Researcher: The target is a PTS EIIA type-1 domain-containing protein from Bacillaceae, possibly just one domain of it: MNQRNHLSVLSPFSGRVRNLAEAPKTKFARKMLGEGIGVEPTEGRATSPVNGEVVQVFPTKHAVTIATDSNVELMIQVGMESNELEGKGFQVHVKEKDQVKKGDPLITFDVDLLKNNLTSILSPVVVVNPNKIKEIHYTDVTNAKHNQTILYDVELAADGDSME

The starting design is an 82-residue minibinder: RTYEAGDTLEFHVRVRTKDDSRLERATLEYDGSETITIKVDDLTITLNLDDADGDGIVVVELDDGSLAIVPIFNLAQIAAAQ

The two are predicted to dock like this:
Amino acid sequence: MNQRNHLSVLSPFSGRVRNLAEAPKTKFARKMLGEGIGVEPTEGRATSPVNGEVVQVFPTKHAVTIATDSNVELMIQVGMESNELEGKGFQVHVKEKDQVKKGDPLITFDVDLLKNNLTSILSPVVVVNPNKIKEIHYTDVTNAKHNQTILYDVELAADGDSME
Amino acid sequence: RTYEAGDTLEFHVRVRTKDDSRLERATLEYDGSETITIKVDDLTITLNLDDADGDGIVVVELDDGSLAIVPIFNLAQIAAAQ
Repeated sequence: MNQRNHLSVLSPFSGRVRNLAEAPKTKFARKMLGEGIGVEPTEGRATSPVNGEVVQVFPTKHAVTIATDSNVELMIQVGMESNELEGKGFQVHVKEKDQVKKGDPLITFDVDLLKNNLTSILSPVVVVNPNKIKEIHYTDVTNAKHNQTILYDVELAADGDSME
Repeated sequence: RTYEAGDTLEFHVRVRTKDDSRLERATLEYDGSETITIKVDDLTITLNLDDADGDGIVVVELDDGSLAIVPIFNLAQIAAAQ
């Protein structure tokens, strides 16, 4: 099925779906990093929201970026300000250049450690190249299940398809 | 691995313009001081080791108004992560 005009972004996390504006002092709330939504995880796993290639793994293992065949790039970050943990409580399961499918494990983490040490466990799932997006449609769902709940659907911009 | 003056690290930096967003290959060069130099194509970005926020990201506005989104940490964090 070659539906290049649309991308469904599955939740990497199980938990409560939140608007990123609820973390008002962050680069995510200011949309500096891109467009998306957050989940407050209740389970210590983040799974791939899309089929694609891992293009970036942060050195402290709290975030990864995945690029789809349509060159939409998604960044998944566990918690807010979680670089402060210096990798403690995170296990990354992918390397740059790895191919992933929806539901493949990306990061496992200790939810209780995060709750006890971070100001927020709100975990962003953002498109970091929003110029590829014509329109984004967010879910009305308030509680997500990893690899089941669609967090948002992306309608792709046409002009990005002509470059190779 | 512990980094020393003169060491380099290759990684990716996101350059976001009004019309585009791309991952670019970048090199970090550590000179033993409190600053780090990052080279992206023809651009040179100089940061202080303390500039990374709690998410390990520094956002730098370039001369043309574009943003460089740099996944950067102090070098102790980088050494511990490798």

How does it sit on the target?

Modeller: It has no reliably predicted placement, so I can't assign it any contacts. Every structure and binding effect we discuss is computed, not measured.

Researcher: The first mutant is Arg14→Lys/Gly54→Gln, in the binder's first strand and a loop. Is binding lost?

Modeller: Yes, predicted binding declines, and the placement stays uncertain. No contacts explain the decline, so we keep the starting design.

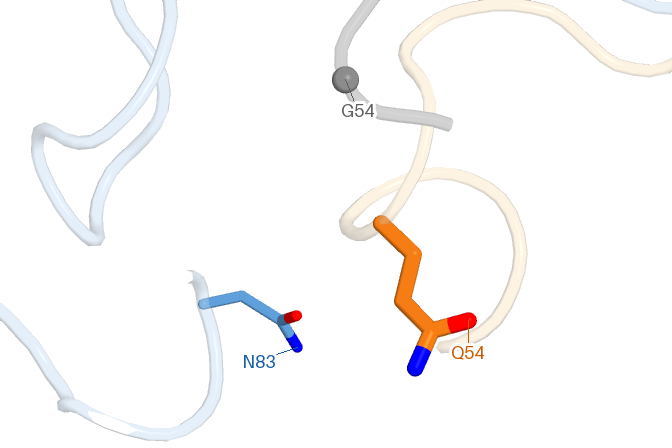
Gly54→Gln near target Asn83, with the old binder overlaid on the new pose, the old residue gray, the new one orange and the target blue. Here and below, any dashes link polar atoms that lie close in one sampled model; the description keeps to bonds found in a majority of the models.

Researcher: Asp55→His/Phe73→Leu changes a loop and the sixth strand, again at residues with no known partners. Is it enhancing, neutral or detrimental?

Modeller: Neutral, by prediction. The binder still finds no definite position, and neither substitution is kept.

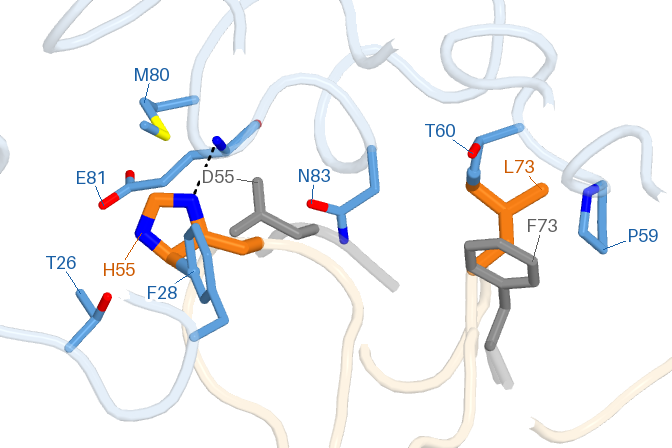
Asp55→His/Phe73→Leu with target residues including Phe28, Pro59, Glu81 and Asn83.

Researcher: Arg14→Lys returns, paired with a loop substitution as Arg14→Lys/Asp53→Arg. Would dropping it mean missing a better binder?

Modeller: No, drop it; modelled binding declines, with the placement unresolved. Both mutants carrying Lys14 fare worse, which hints that arginine matters there, though each has another change.

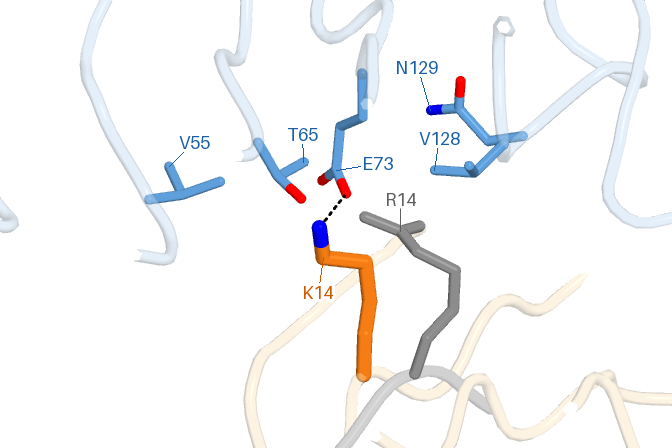
Arg14→Lys with target Val55, Thr65, Glu73, Val128 and Asn129.

Researcher: Asp19→Leu/Asp53→Gln removes two loop charges with no established contacts. Would it be worth keeping?

Modeller: Not especially; predicted binding barely changes. The Leu19 backbone hydrogen-bonds to target Asn131, which needs no particular side chain, and Gln53 finds no lasting partner. The starting design stays.

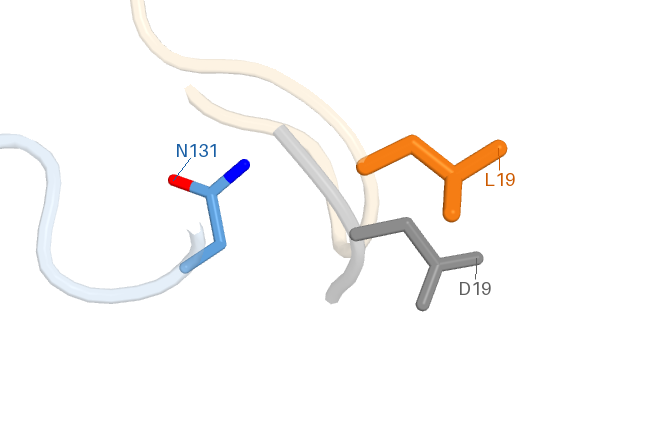
Asp19→Leu beside target Asn131.

Researcher: Pro71→Gln/Phe73→His alters two sixth-strand residues, also without assigned partners. Should we consider it a downgrade?

Modeller: No, a large predicted upgrade, and it becomes the current lead. Gln71 hydrogen-bonds to target Gln56 and rests against Phe58. His73 lies against the target's Phe58 and Pro59 and hydrogen-bonds to Asn83. Replacing proline restores a backbone NH and may regularize the strand, but this pair can't tell us which substitution matters.

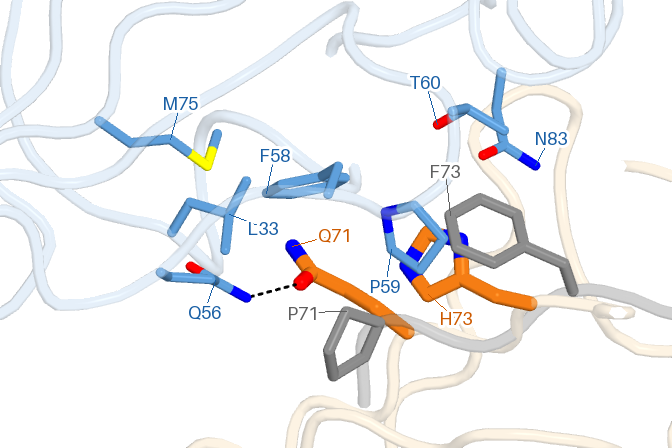
Pro71→Gln/Phe73→His with target residues including Gln56, Phe58, Pro59 and Asn83.

Researcher: In the current lead, Arg1 has no consistent contact, and Ile57, in the fifth strand, leans on target Leu33. Is binding lost with Arg1→Val/Ile57→Leu?

Modeller: No, the prediction is a gain, and this is now the current lead. Val1 meets target Glu84 through packing and a backbone hydrogen bond. Leu57 keeps Leu33 and adds the same kinds of contact with target Lys27, although binder Asp55 loses its bond to the target's Ser82 backbone. Either leucine's different branching or the newly anchored terminus could be responsible.

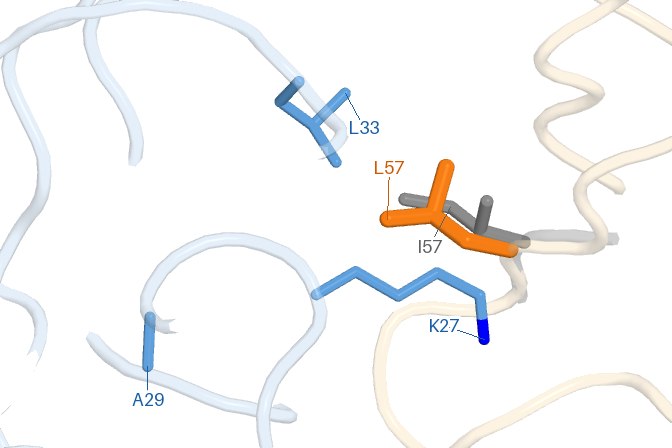
Ile57→Leu with target Lys27, Ala29 and Leu33.

Researcher: In the first strand, Glu10 grazes target Pro59, and Arg16 hydrogen-bonds to the backbone of the target's Met32, Leu33 and Val128. How would you classify Glu10→Leu/Arg16→Trp?

Modeller: Strongly detrimental in the model. Leu10 contacts Pro59, and Trp16 covers Leu33 and Val128, but of those backbone bonds only the one to Val128 survives. Binder Gln82 also loses its bond to target Lys61. Arginine can reach several backbone carbonyls at once, which tryptophan probably can't compensate for.

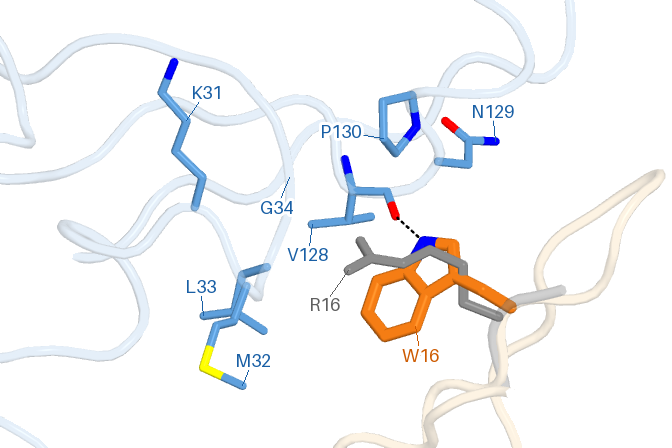
Arg16→Trp with target residues including Met32, Leu33 and Val128.

Researcher: Arg14 forms a salt bridge with target Glu73 and lies along Val128, while the Asp19 backbone bonds to target Asn131. Would I miss a better binder by skipping Arg14→Phe/Asp19→Ser?

Modeller: No, expected binding falls sharply. Ser19 preserves the backbone bond and Phe14 still touches Val128, but the salt bridge disappears, as does binder Arg16's bond to Leu33. Leaving Glu73 without its positive partner is the likelier cost.

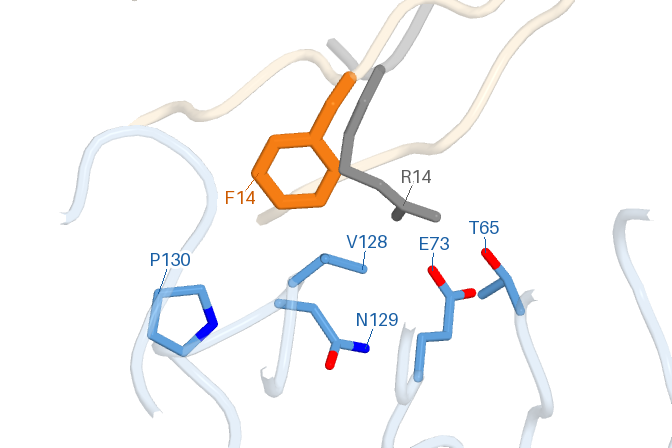
Arg14→Phe with target residues including Glu73 and Val128.

Researcher: Arg14→Trp/Leu57→Phe replaces that same arginine and the leucine against target Lys27 and Leu33. Would adopting it help?

Modeller: No, predicted binding declines steeply. Trp14 spreads over the target's Gln56, Phe58, Met75 and Val128, and Phe57 reaches Phe28, Leu33, Phe58 and Met75. That broader packing apparently doesn't make up for losing the Glu73 salt bridge, and the two bulky side chains may also crowd the same patch.

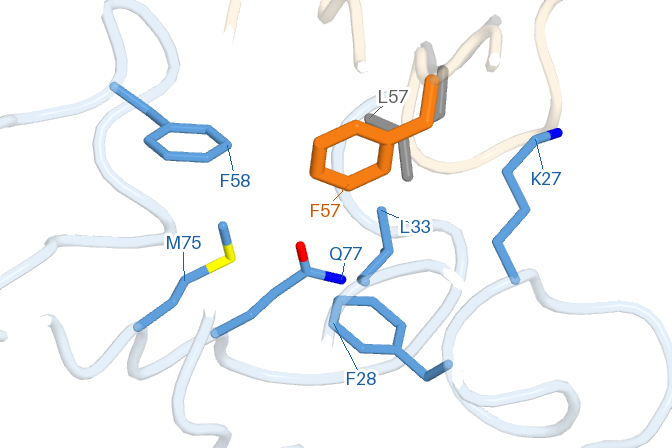
Leu57→Phe with target residues including Phe28, Leu33, Phe58 and Met75.

Researcher: Asp55 hydrogen-bonds to the target's Gln77 and to the backbone of Glu81, which it also packs against. Gln71 rests on target Phe58. Is Asp55→Arg/Gln71→Val a downgrade from the current lead?

Modeller: Yes, a large predicted downgrade, and the binder shifts. Val71 contacts Phe58 and Pro59, but Arg55 only brushes the target's Thr60, Asn83 and Glu86. Binder Val1 loses Glu84, and binder His12 loses its bond to target Gln56. A long cation probably can't replace aspartate as a short hydrogen-bond acceptor, though Val71 may contribute.

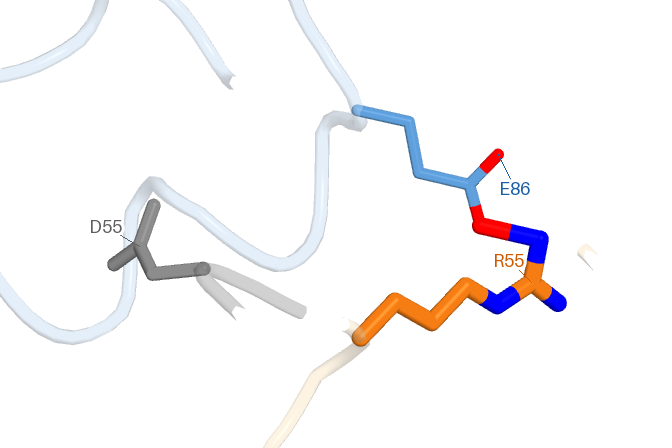
Asp55→Arg with target Glu86, the old binder overlaid on the new pose.

Researcher: Glu10 only skims target Pro59, and Asp51, in a loop, has no regular partner. Is binding lost with Glu10→Phe/Asp51→Glu?

Modeller: No, it's predicted to be preserved, and the current lead stands. Phe10 settles on Pro59, binder His12 gains target Phe58, and Glu51 stays unengaged. Position 10 seems to tolerate a hydrophobic residue, which points toward Trp16 as the trouble in Glu10→Leu/Arg16→Trp.

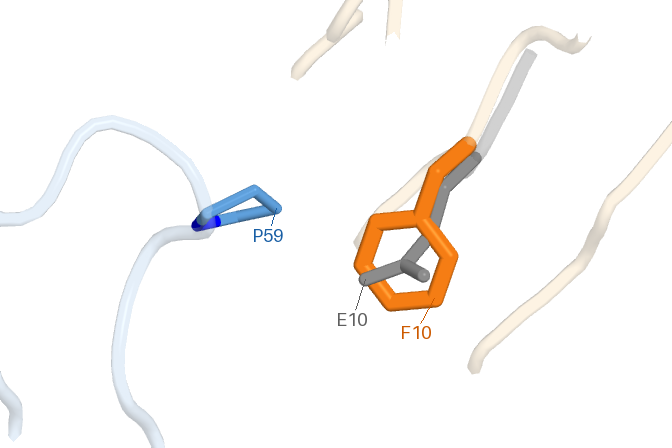
Glu10→Phe beside target Pro59.

Researcher: Leu23, in the second strand, sits against target Gln56, and Ala81, in the helix, lightly touches the target's Glu86 and Lys88. Is Leu23→Ser/Ala81→Pro enhancing, neutral or detrimental?

Modeller: Detrimental, as modelled. Ser23 loses Gln56, and Pro81 merely grazes target Lys61. Despite new contacts elsewhere, binder His12 and Gln82 lose their bonds to Gln56 and Lys61. Serine is probably too small to cover Gln56, and proline may distort the helix end.

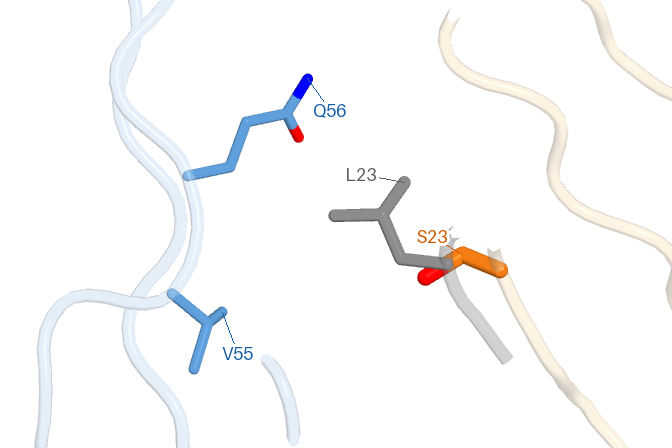
Leu23→Ser with target Val55 and Gln56.

Researcher: In the fifth strand, Leu57 contacts the target's Lys27 and Leu33, and Val59 its Lys27 and Met32. If I drop Leu57→Lys/Val59→Pro, do I miss a better binder?

Modeller: No, computed binding is far weaker. Lys57 retains only Leu33, Pro59 meets target Phe28 instead, and binder Asp55 loses target Gln77. A charge likely suits this greasy patch poorly, and proline may disrupt the strand.

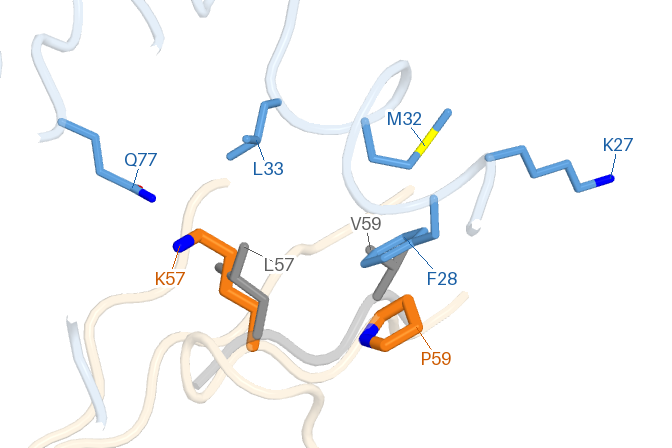
Leu57→Lys/Val59→Pro with target Lys27, Phe28, Met32, Leu33 and Gln77.

Researcher: Asp55→Lys/Ala81→Gln replaces the aspartate bonded to the target's Gln77 and Glu81, and the alanine near its Glu86 and Lys88. Is that worth keeping?

Modeller: No, predicted binding drops substantially. Lys55 forms a salt bridge with Glu81 and a backbone bond to target Asn83, while Gln81 touches Glu86. But aspartate's hydrogen bonds are gone, binder Val1 loses Glu84, and binder Arg16 loses Leu33. As with Arg55, I infer that aspartate's precise fit counts for more than matching the nearby negative charge.

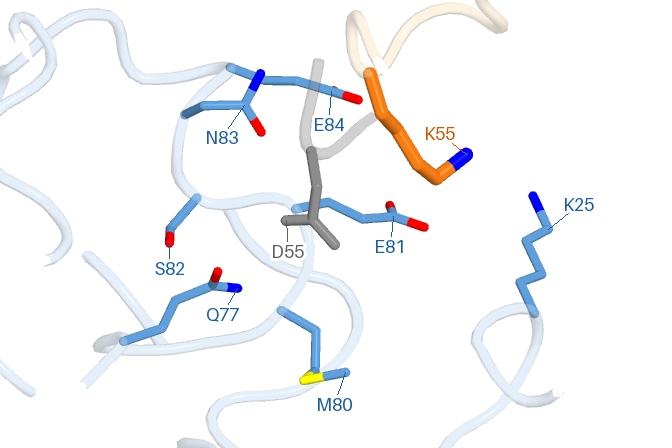
Asp55→Lys with target residues including Gln77, Glu81, Asn83 and Glu84.

Researcher: Binder His73 lies on the target's Phe58 and Pro59 and bonds to Asn83. The binder's own Gln77, in its helix, just reaches target Glu86. Should His73→Phe/Gln77→Ala be considered a downgrade?

Modeller: No, a predicted upgrade, making it the current lead. Phe73 gives up the Asn83 bond but covers Phe58, Pro59 and Thr60. Ala77 remains marginal, and binder Asp55 regains the target's Ser82 backbone. A nonpolar ring may suit that surface better, or alanine may steady the helix. Since Phe73 is the original residue, Gln71 looks like the main source of the earlier large gain.

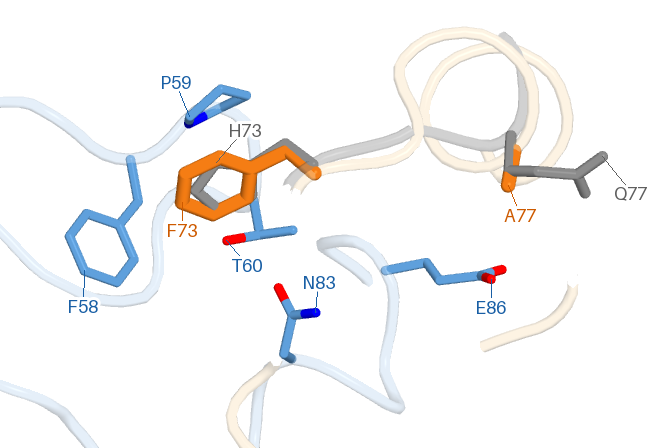
His73→Phe/Gln77→Ala with target Phe58, Pro59, Thr60, Asn83 and Glu86.

Researcher: Arg25, in the second strand, bonds to the target's Val55 backbone and pairs with Glu96. Ile69, in the sixth, hardly meets target Met32. Is binding lost with Arg25→Lys/Ile69→Trp?

Modeller: No, it's expected to stay about the same, so the current lead stands. Lys25 keeps the salt bridge but not the backbone bond. Trp69 contacts the target's Met32 and Leu33 and bonds to the Met32 backbone, while binder Asp55 stops packing against Glu81. Gains and losses may cancel.

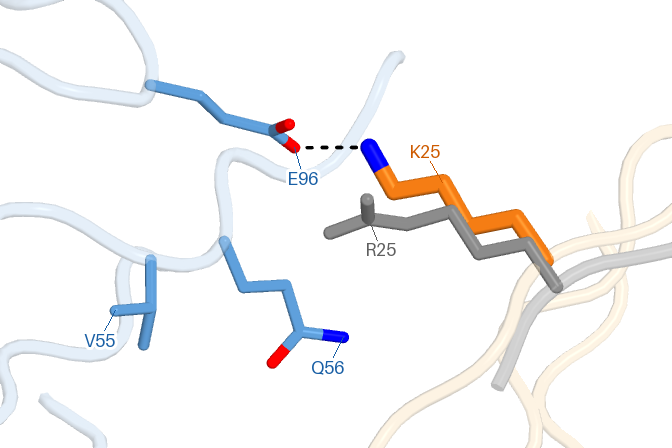
Arg25→Lys with target Val55, Gln56 and Glu96.

Researcher: Which design comes out best overall?

Modeller: The one carrying Arg1→Val/Ile57→Leu/Pro71→Gln/Gln77→Ala, with position 73 back to phenylalanine. It is predicted to bind far better than the start, through a well-defined interface: VTYEAGDTLEFHVRVRTKDDSRLERATLEYDGSETITIKVDDLTITLNLDDADGDGLVVVELDDGSLAIVQIFNLAAIAAAQ

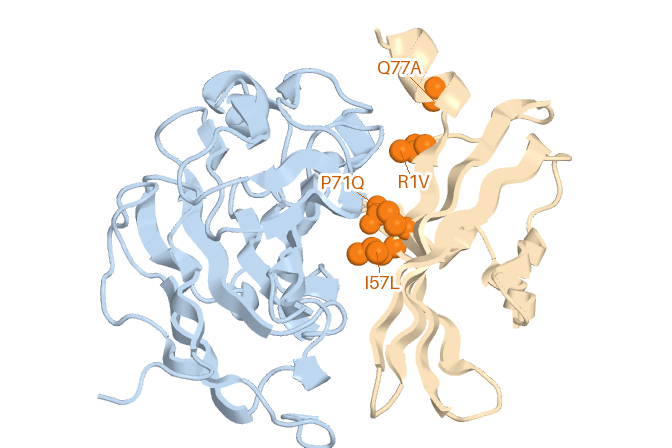
The final complex, with the target pale blue, the binder pale orange and side chains that differ from the start as orange spheres.

Researcher: What does this target want from a binder?

Modeller: The predictions favor hydrophobic contacts supported by well-placed polar groups. The target's Phe58, Pro59 and Thr60 are covered by binder Gln71, Phe73, Leu75 and Ile78. Its Lys27, Met32 and Leu33 take moderate aliphatic side chains at binder positions 57 and 59, and its Gln56 takes Leu23 and a hydrogen bond from His12.

Around these, the models favor binder Arg14 for target Glu73, Arg16 for the Met32 and Leu33 backbone, and Asp55 for Gln77 and the Glu81 and Ser82 backbone. A positive residue at 25 pairs with target Glu96, binder Asp53 with Lys27, and binder Gln82 with Lys61. Binder Val1 holds target Glu84.

Most substitutions come in pairs, so individual blame is tentative. Still, the predictions argue against aromatics at 14 or 16, lysine at 14, cations at 55, charge or extra bulk at 57, serine at 23, and proline at 59, 71 or 81. Extra packing doesn't appear to repay the loss of the polar anchors at 14, 16 and 55.